Side-chain replacements in a nanobody against a Clostridiaceae nucleotidyltransferase family protein

Target, a nucleotidyltransferase family protein from Clostridiaceae (possibly a single domain): MQLINQLKEKRNEIHRIAKLYGVVKLCLFGSVVREEDNENSDVDFLVEFEEGRTLFDLIRLKQDLESLLNKPVDVVTEKSLHPLLREKIEIEAVQI

Starting nanobody (VHH): EVQLVESGGGLVQAGGSLRLSCVASGIGANVNYMAWYRQPPGNERDWVATIYKSIAVYADSVKGRFTVSRDNAKNTLYLQMNSLEPEDTATYYCWDVRRGIWGQGTLVTVSS

Computed backbone of the complex, before any changes:
Amino acid sequence: MQLINQLKEKRNEIHRIAKLYGVVKLCLFGSVVREEDNENSDVDFLVEFEEGRTLFDLIRLKQDLESLLNKPVDVVTEKSLHPLLREKIEIEAVQI
Amino acid sequence: EVQLVESGGGLVQAGGSLRLSCVASGIGANVNYMAWYRQPPGNERDWVATIYKSIAVYADSVKGRFTVSRDNAKNTLYLQMNSLEPEDTATYYCWDVRRGIWGQGTLVTVSS
Repeated sequence: MQLINQLKEKRNEIHRIAKLYGVVKLCLFGSVVREEDNENSDVDFLVEFEEGRTLFDLIRLKQDLESLLNKPVDVVTEKSLHPLLREKIEIEAVQI
Repeated sequence: EVQLVESGGGLVQAGGSLRLSCVASGIGANVNYMAWYRQPPGNERDWVATIYKSIAVYADSVKGRFTVSRDNAKNTLYLQMNSLEPEDTATYYCWDVRRGIWGQGTLVTVSS
């Protein structure tokens, strides 16, 4: 089963964890969305946090998602991206 | 703590090529989100390229000539510079975007 489909099957648990850390928008991007992933690929999330959240929330979100998925996870915010990178990432990002 | 060390600079003739390396070391070091900057003699530091994993973006002045890549196993960031011009003469720095740290720089001199 492709990784993107496995992520969709775990959607409810992913959103439960994301809500715990104040995530208001949650998207996938990167190799998983392009279906270029392999067993060693990490999972890339583009997130927006509610106001008042810190780097600590991002680190905890990453850790809990890694535990859920048993794969490396990267979490980025739109504000942390170089503008040209943001444009490329937002074109492919898929809300989950 | 994480440290960045650039290497591979040197003297090269116009039209030539060089590959720069930036090795990240220390606990938690990775090269997932990195940038290259350069500082021409007597000028301010200019952005060259930024990479997030497999996605890279480039300044217009280097687009098509420079390529950024990564080797995660070695925690190493690369800058492949082709078709070098005298205007590319600068000290080149790698930058860890998340941690906000610079390397020491490596000098590239392009002679005509």

The target site combined an acidic patch (D42, D44, D74), neighbouring hydrophobic residues (F29, V76) and a largely helical stretch from S80 to I89. All structures and outcomes described here were computed rather than measured, by scoring the interfaces of predicted complexes.

In the starting design, binder Y33 in CDR1 lay against target S80, L81 and L85 and hydrogen-bonded to the backbone of S80 and H82. In CDR2, Y52 covered target F29, V76 and L85 and hydrogen-bonded to D44, while binder K53 formed salt bridges with the acidic patch. Binder I55 and V57 met target L85 and K88, and framework W47 rested on target H82 and L84. Each design was made from the best so far, called the incumbent, and all replacements were in the binder.

1. Y33K in CDR1 and I55Y in CDR2 together scored far below the starting design. Y33 had bonded to the target backbone and I55 had leaned on target L85 and K88, but the variant could not be placed reliably. Either the new charge or the larger ring may have been responsible.

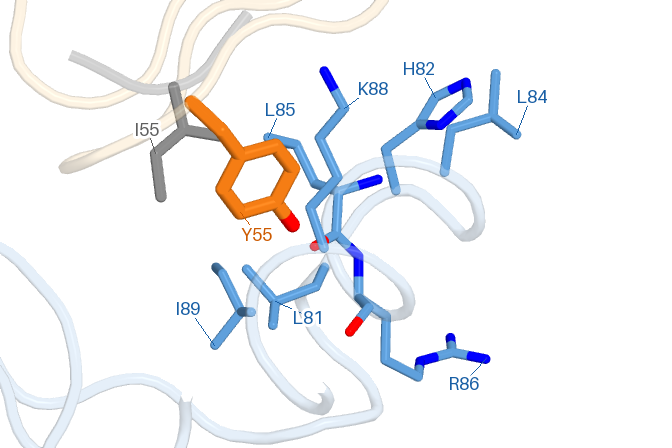
I55Y overlaid on the earlier pose near target L85, K88 and I89, with the old side chain gray, the new one orange and target residues blue. Dashes in these pictures mark polar contacts in a single prediction; the text goes by what most predictions agree on, which may be fewer bonds.

2. With Y33W and the CDR2 replacement V57N, predicted affinity fell sharply. No dependable binding geometry emerged. Tryptophan lacks the hydroxyl of Y33, and asparagine put a polar amide where V57 had met target L84, L85 and K88. Their effects could not be separated.

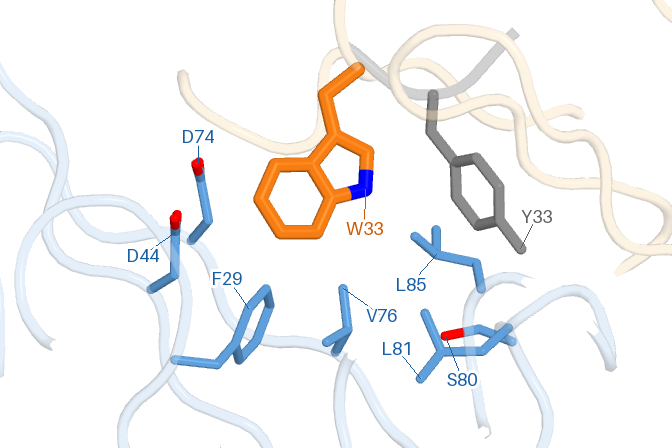
Y33W beside target V76, S80, L81 and L85.

3. N32I and Y33I, adjacent in CDR1, put the design far below the incumbent. N32 had only grazed target D74, whereas Y33 had been closely engaged around target S80. Isoleucine removed side-chain hydrogen bonding at both positions, but the modelled complex was too uncertain to show what mattered.

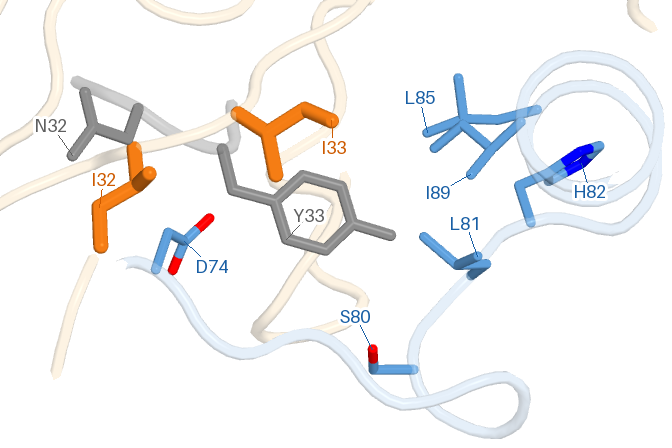
N32I and Y33I with target D74, S80, L81 and H82.

4. I55N alone lowered predicted affinity. Isoleucine had rested against target L85 and K88, and the asparagine variant had no reliable placement. A polar amide probably suited the leucine and the hydrocarbon stem of the lysine less well.

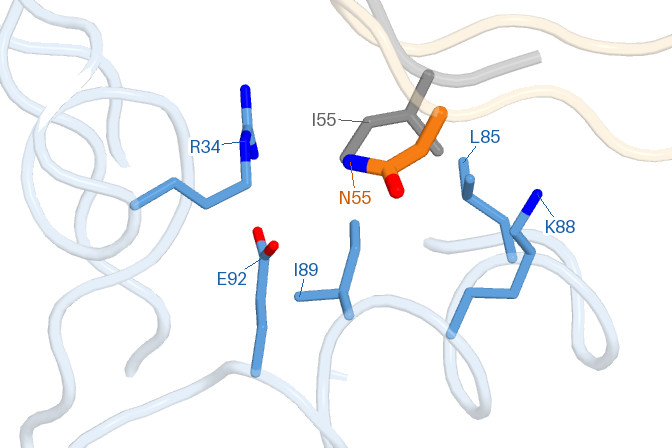
I55N near target L85, K88 and I89.

5. T50S, in CDR2, raised predicted affinity, and this design became the incumbent. Threonine had made only marginal contact with target H82 and L85, whereas serine settled against L85. Removing a methyl group while keeping the hydroxyl may have allowed a closer fit.

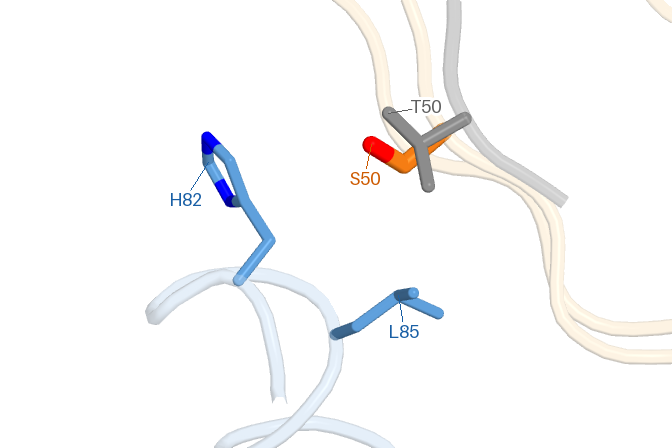
T50S with target H82 and L85.

6. Y52F scored below the T50S incumbent. Phenylalanine stayed against target F29, V76 and L85 and also reached I89, but contact with D44, including the hydrogen bond, disappeared. Because only the hydroxyl was removed, the result suggested that this polar link was worth more than the extra hydrophobic contact.

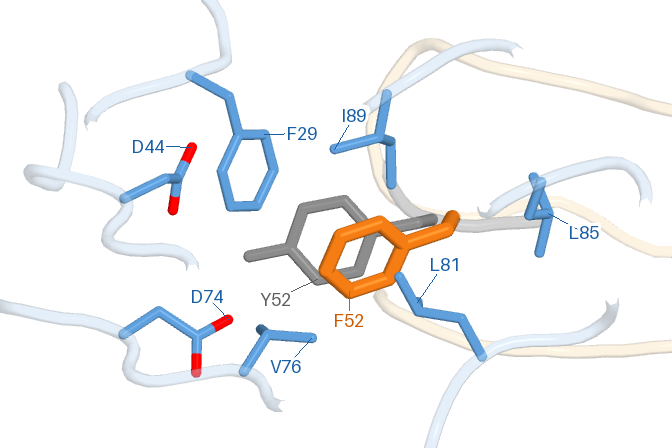
Y52F among target F29, D44, V76, L85 and I89.

7. When Y33D was combined with Y52E, predicted affinity fell steeply. Both tyrosines had supplied packing and hydrogen bonds, and the variant's orientation on the target was unresolved. Carboxylates were plausibly a poor match for a site that mixes hydrophobic and acidic residues.

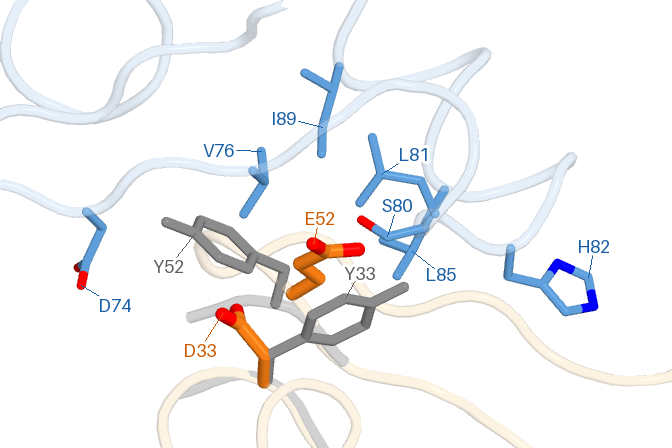
Y33D and Y52E overlaid on the earlier pose, with target D74, V76, S80 and L85.

8. The design carrying S50D and V57T scored far below the incumbent. S50 and V57 had both touched target L85, and no trustworthy contacts could be assigned to their replacements. Added charge or polarity beside this leucine may have been costly, although neither change was isolated.

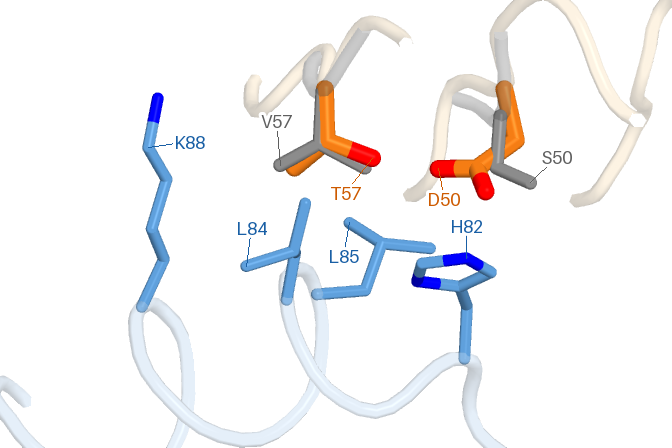
S50D and V57T overlaid on the earlier pose, with target H82, L84, L85 and K88.

9. After N32L, predicted affinity fell. Leucine, like asparagine, only brushed target D74, while binder Y52 switched its hydrogen bond from target D44 to D74. The contacts at position 32 did not themselves explain the result, so the effect may have been indirect.

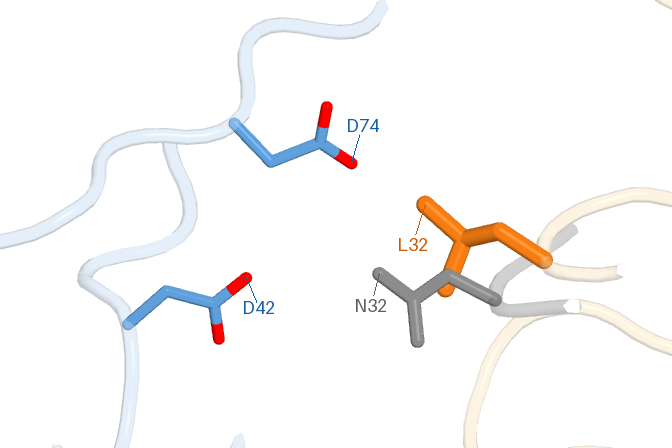
N32L near target D42 and D74.

10. Y33D on its own produced a large fall in predicted affinity. Tyrosine had bonded to the backbone of target S80 and H82 and lain against L81 and L85; aspartate kept no persistent contact. A short, charged side chain probably gained nothing beside these leucines to offset the cost of shedding water.

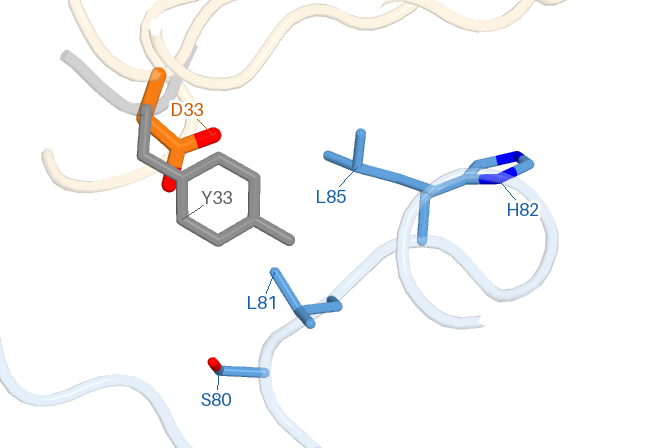
Y33D with target S80, L81, H82 and L85.

11. Y52R paired with V57F scored far below the incumbent. The complex could not be modelled with confidence. Arginine might in principle pair with target D44, but it gave up the ring that had covered F29 and V76, and phenylalanine may have crowded target L84 and L85. Either replacement could have caused the loss.

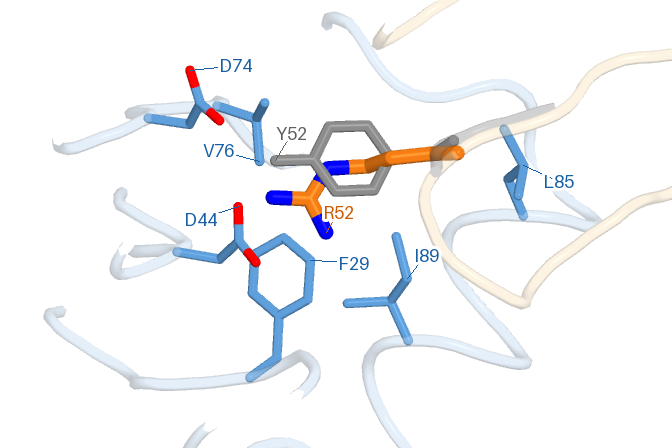
Y52R overlaid on the earlier pose, with target F29, D44, D74 and V76.

12. With Y33V and the CDR3 replacement V97G, predicted affinity rose, and both joined T50S in the new incumbent. V33 lay against target S80 and L81 without the tyrosine's backbone hydrogen bonds, and G97, like the valine before it, only skimmed target S80. Elsewhere, binder N32 gained hydrogen bonds to target D74 and the V75 backbone, and binder Y52 bonded to target D74 while leaving L85. Binder K53 lost its packing against target D44 and its salt bridge to D74. The smaller residues may have let the loops reseat on the target, but neither could be credited alone.

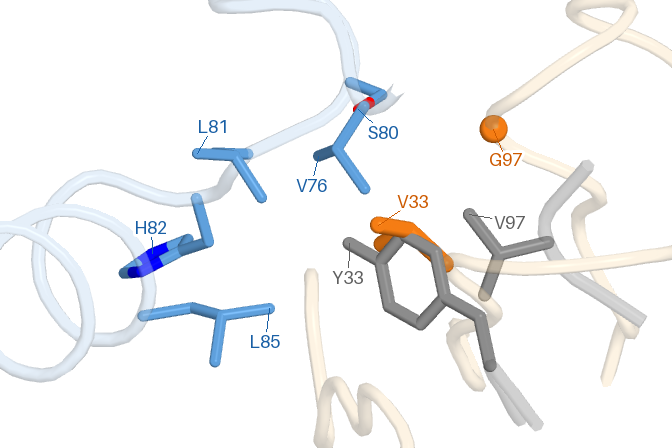
Y33V and V97G near target V76, S80, L81 and H82.

13. N32L together with S50A scored below the new incumbent. Leucine touched target D74 but could not reproduce the asparagine's hydrogen bonds, and binder Y52 also lost hold of D74. Alanine rested on target H82, which serine had only grazed. The lost polar links were a likely cause, though a contribution from S50A was not excluded.

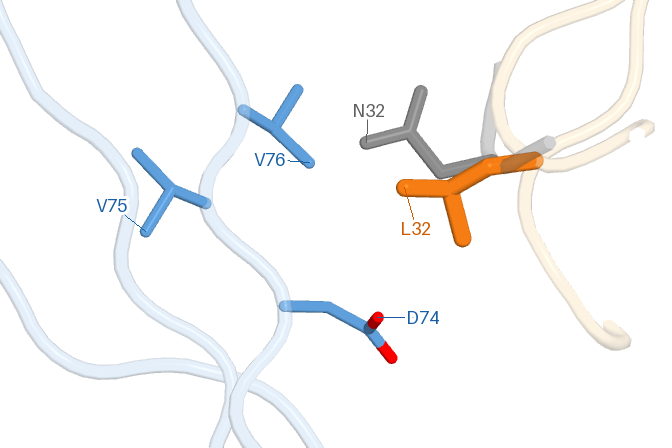
N32L beside target D74, V75 and V76.

14. I55F sharply lowered predicted affinity. Phenylalanine retained the contacts with target L85 and K88 and added I89. However, hydrogen bonds from binder N32 to the target V75 backbone and from binder Y52 to target D44 were lost, and binder V33 left target L81. The larger ring appeared to gain local contact by displacing the rest of the interface.

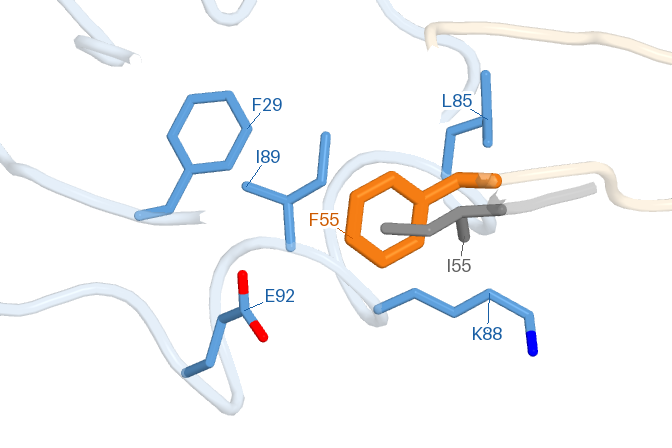
I55F among target F29, L85, K88 and I89.

15. The CDR2 replacements Y52L and A56L left the design far below the incumbent. L52 met target F29, L85 and I89 but lacked the tyrosine's hydrogen bonds to D44 and D74, and binder V33 came away from target S80 and L81. Position 56 remained at the fringe of target K88, so the contacts pointed to position 52 without isolating it.

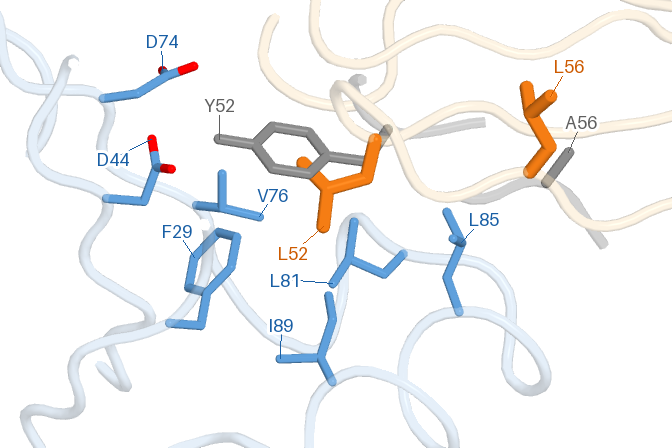
Y52L and A56L with target F29, D44, D74, L85 and I89.

16. For Y52I alone, predicted affinity fell by a wide margin. Isoleucine contacted target F29, V76, L85 and I89 but neither D44 nor D74. Binder N32 lost its bond to the target backbone and binder V33 lost its packing, which a restored salt bridge from binder K53 to target D74 did not offset. Hydrophobic contact alone seemed insufficient at position 52.

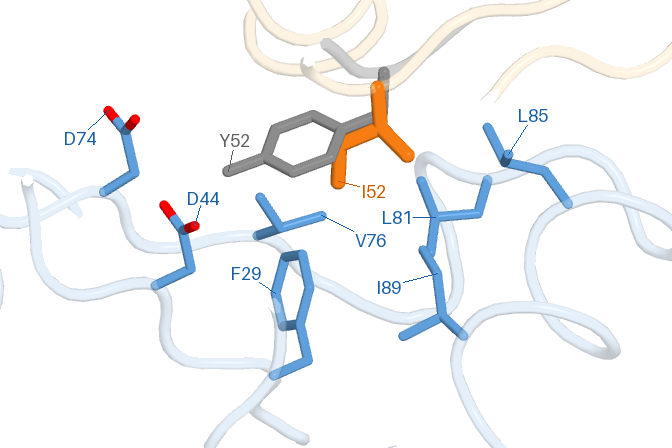
Y52I among target F29, D44, D74, V76 and L85.

17. Y52K scored far below the incumbent. Although lysine is opposite in charge to target D44 and D74, no reliable bound arrangement was found. A flexible cation apparently could not substitute for a ring that covered target F29 and V76 while holding a hydroxyl toward the aspartates.

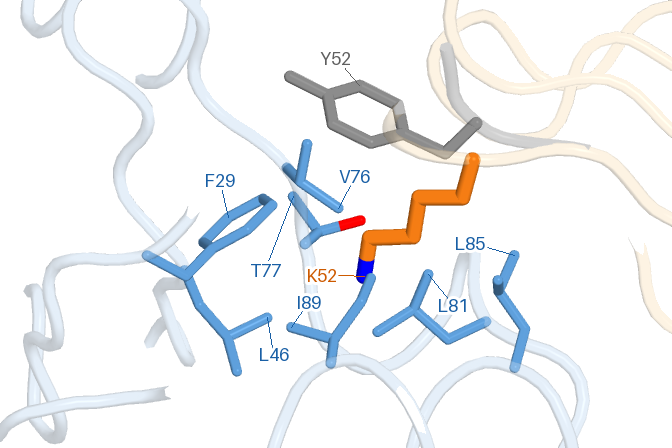
Y52K overlaid on the earlier pose, with target F29, V76, L81 and L85.

18. With Y52E, predicted affinity fell steeply. The variant's placement was uncertain, but glutamate would have removed the aromatic packing and brought negative charge toward target D44 and D74, probably exchanging hydrogen bonds for repulsion.

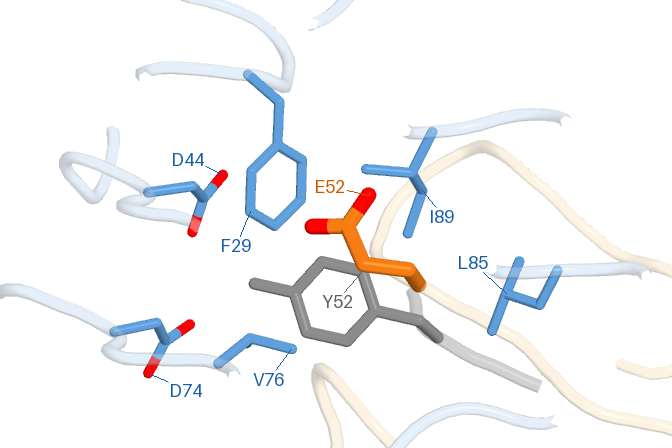
Y52E near target F29, D44, D74 and V76.

The best design overall was design 12, carrying Y33V, T50S and V97G. It scored far above the starting nanobody, and its interface was predicted with moderate confidence.

Final sequence: EVQLVESGGGLVQAGGSLRLSCVASGIGANVNVMAWYRQPPGNERDWVASIYKSIAVYADSVKGRFTVSRDNAKNTLYLQMNSLEPEDTATYYCWDGRRGIWGQGTLVTVSS

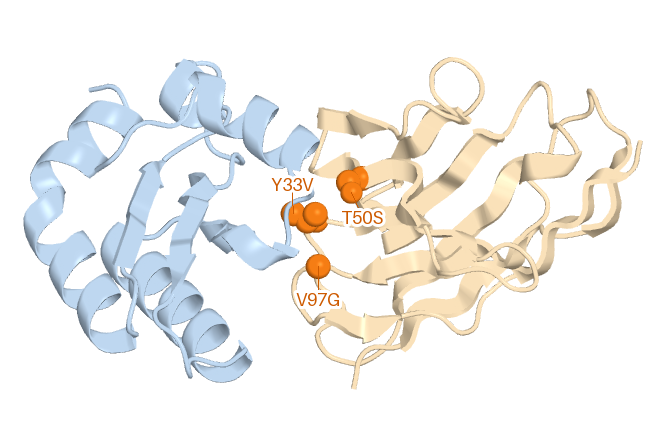
The whole final complex, with the target pale blue, the binder pale orange and the side chains that differ from the start as orange spheres.

Taken together, the predictions favored a binder that bridged the target's acidic and hydrophobic surfaces. Binder Y52 was the clearest preference, with its ring against target F29 and V76 and its hydroxyl bonded to D44 and D74; every alternative tried scored lower. Binder N32 complemented it with a small polar side chain, bonding to target D74 and the V75 backbone. Binder K53 and R98 supplied salt bridges to target D44 and D74, respectively, and binder W47 and W95 lay along the target's S80 to L84 stretch, although these binder positions were never varied.

Around target L85 and K88, the predictions favored medium-sized aliphatic residues, I55 and V57, with a small serine at binder position 50. The evidence for V57 came only from paired replacements. Valine at binder position 33, facing target S80 and L81, was favored in combination with glycine at 97. The changes to avoid, on these predictions, were charge or loss of the hydroxyl at binder position 52, aspartate at 33, leucine at 32, and a polar amide or aromatic ring at 55. Extra hydrophobic contact did not raise predicted affinity when it came at the expense of the hydrogen bonds around target D44, D74 and V75.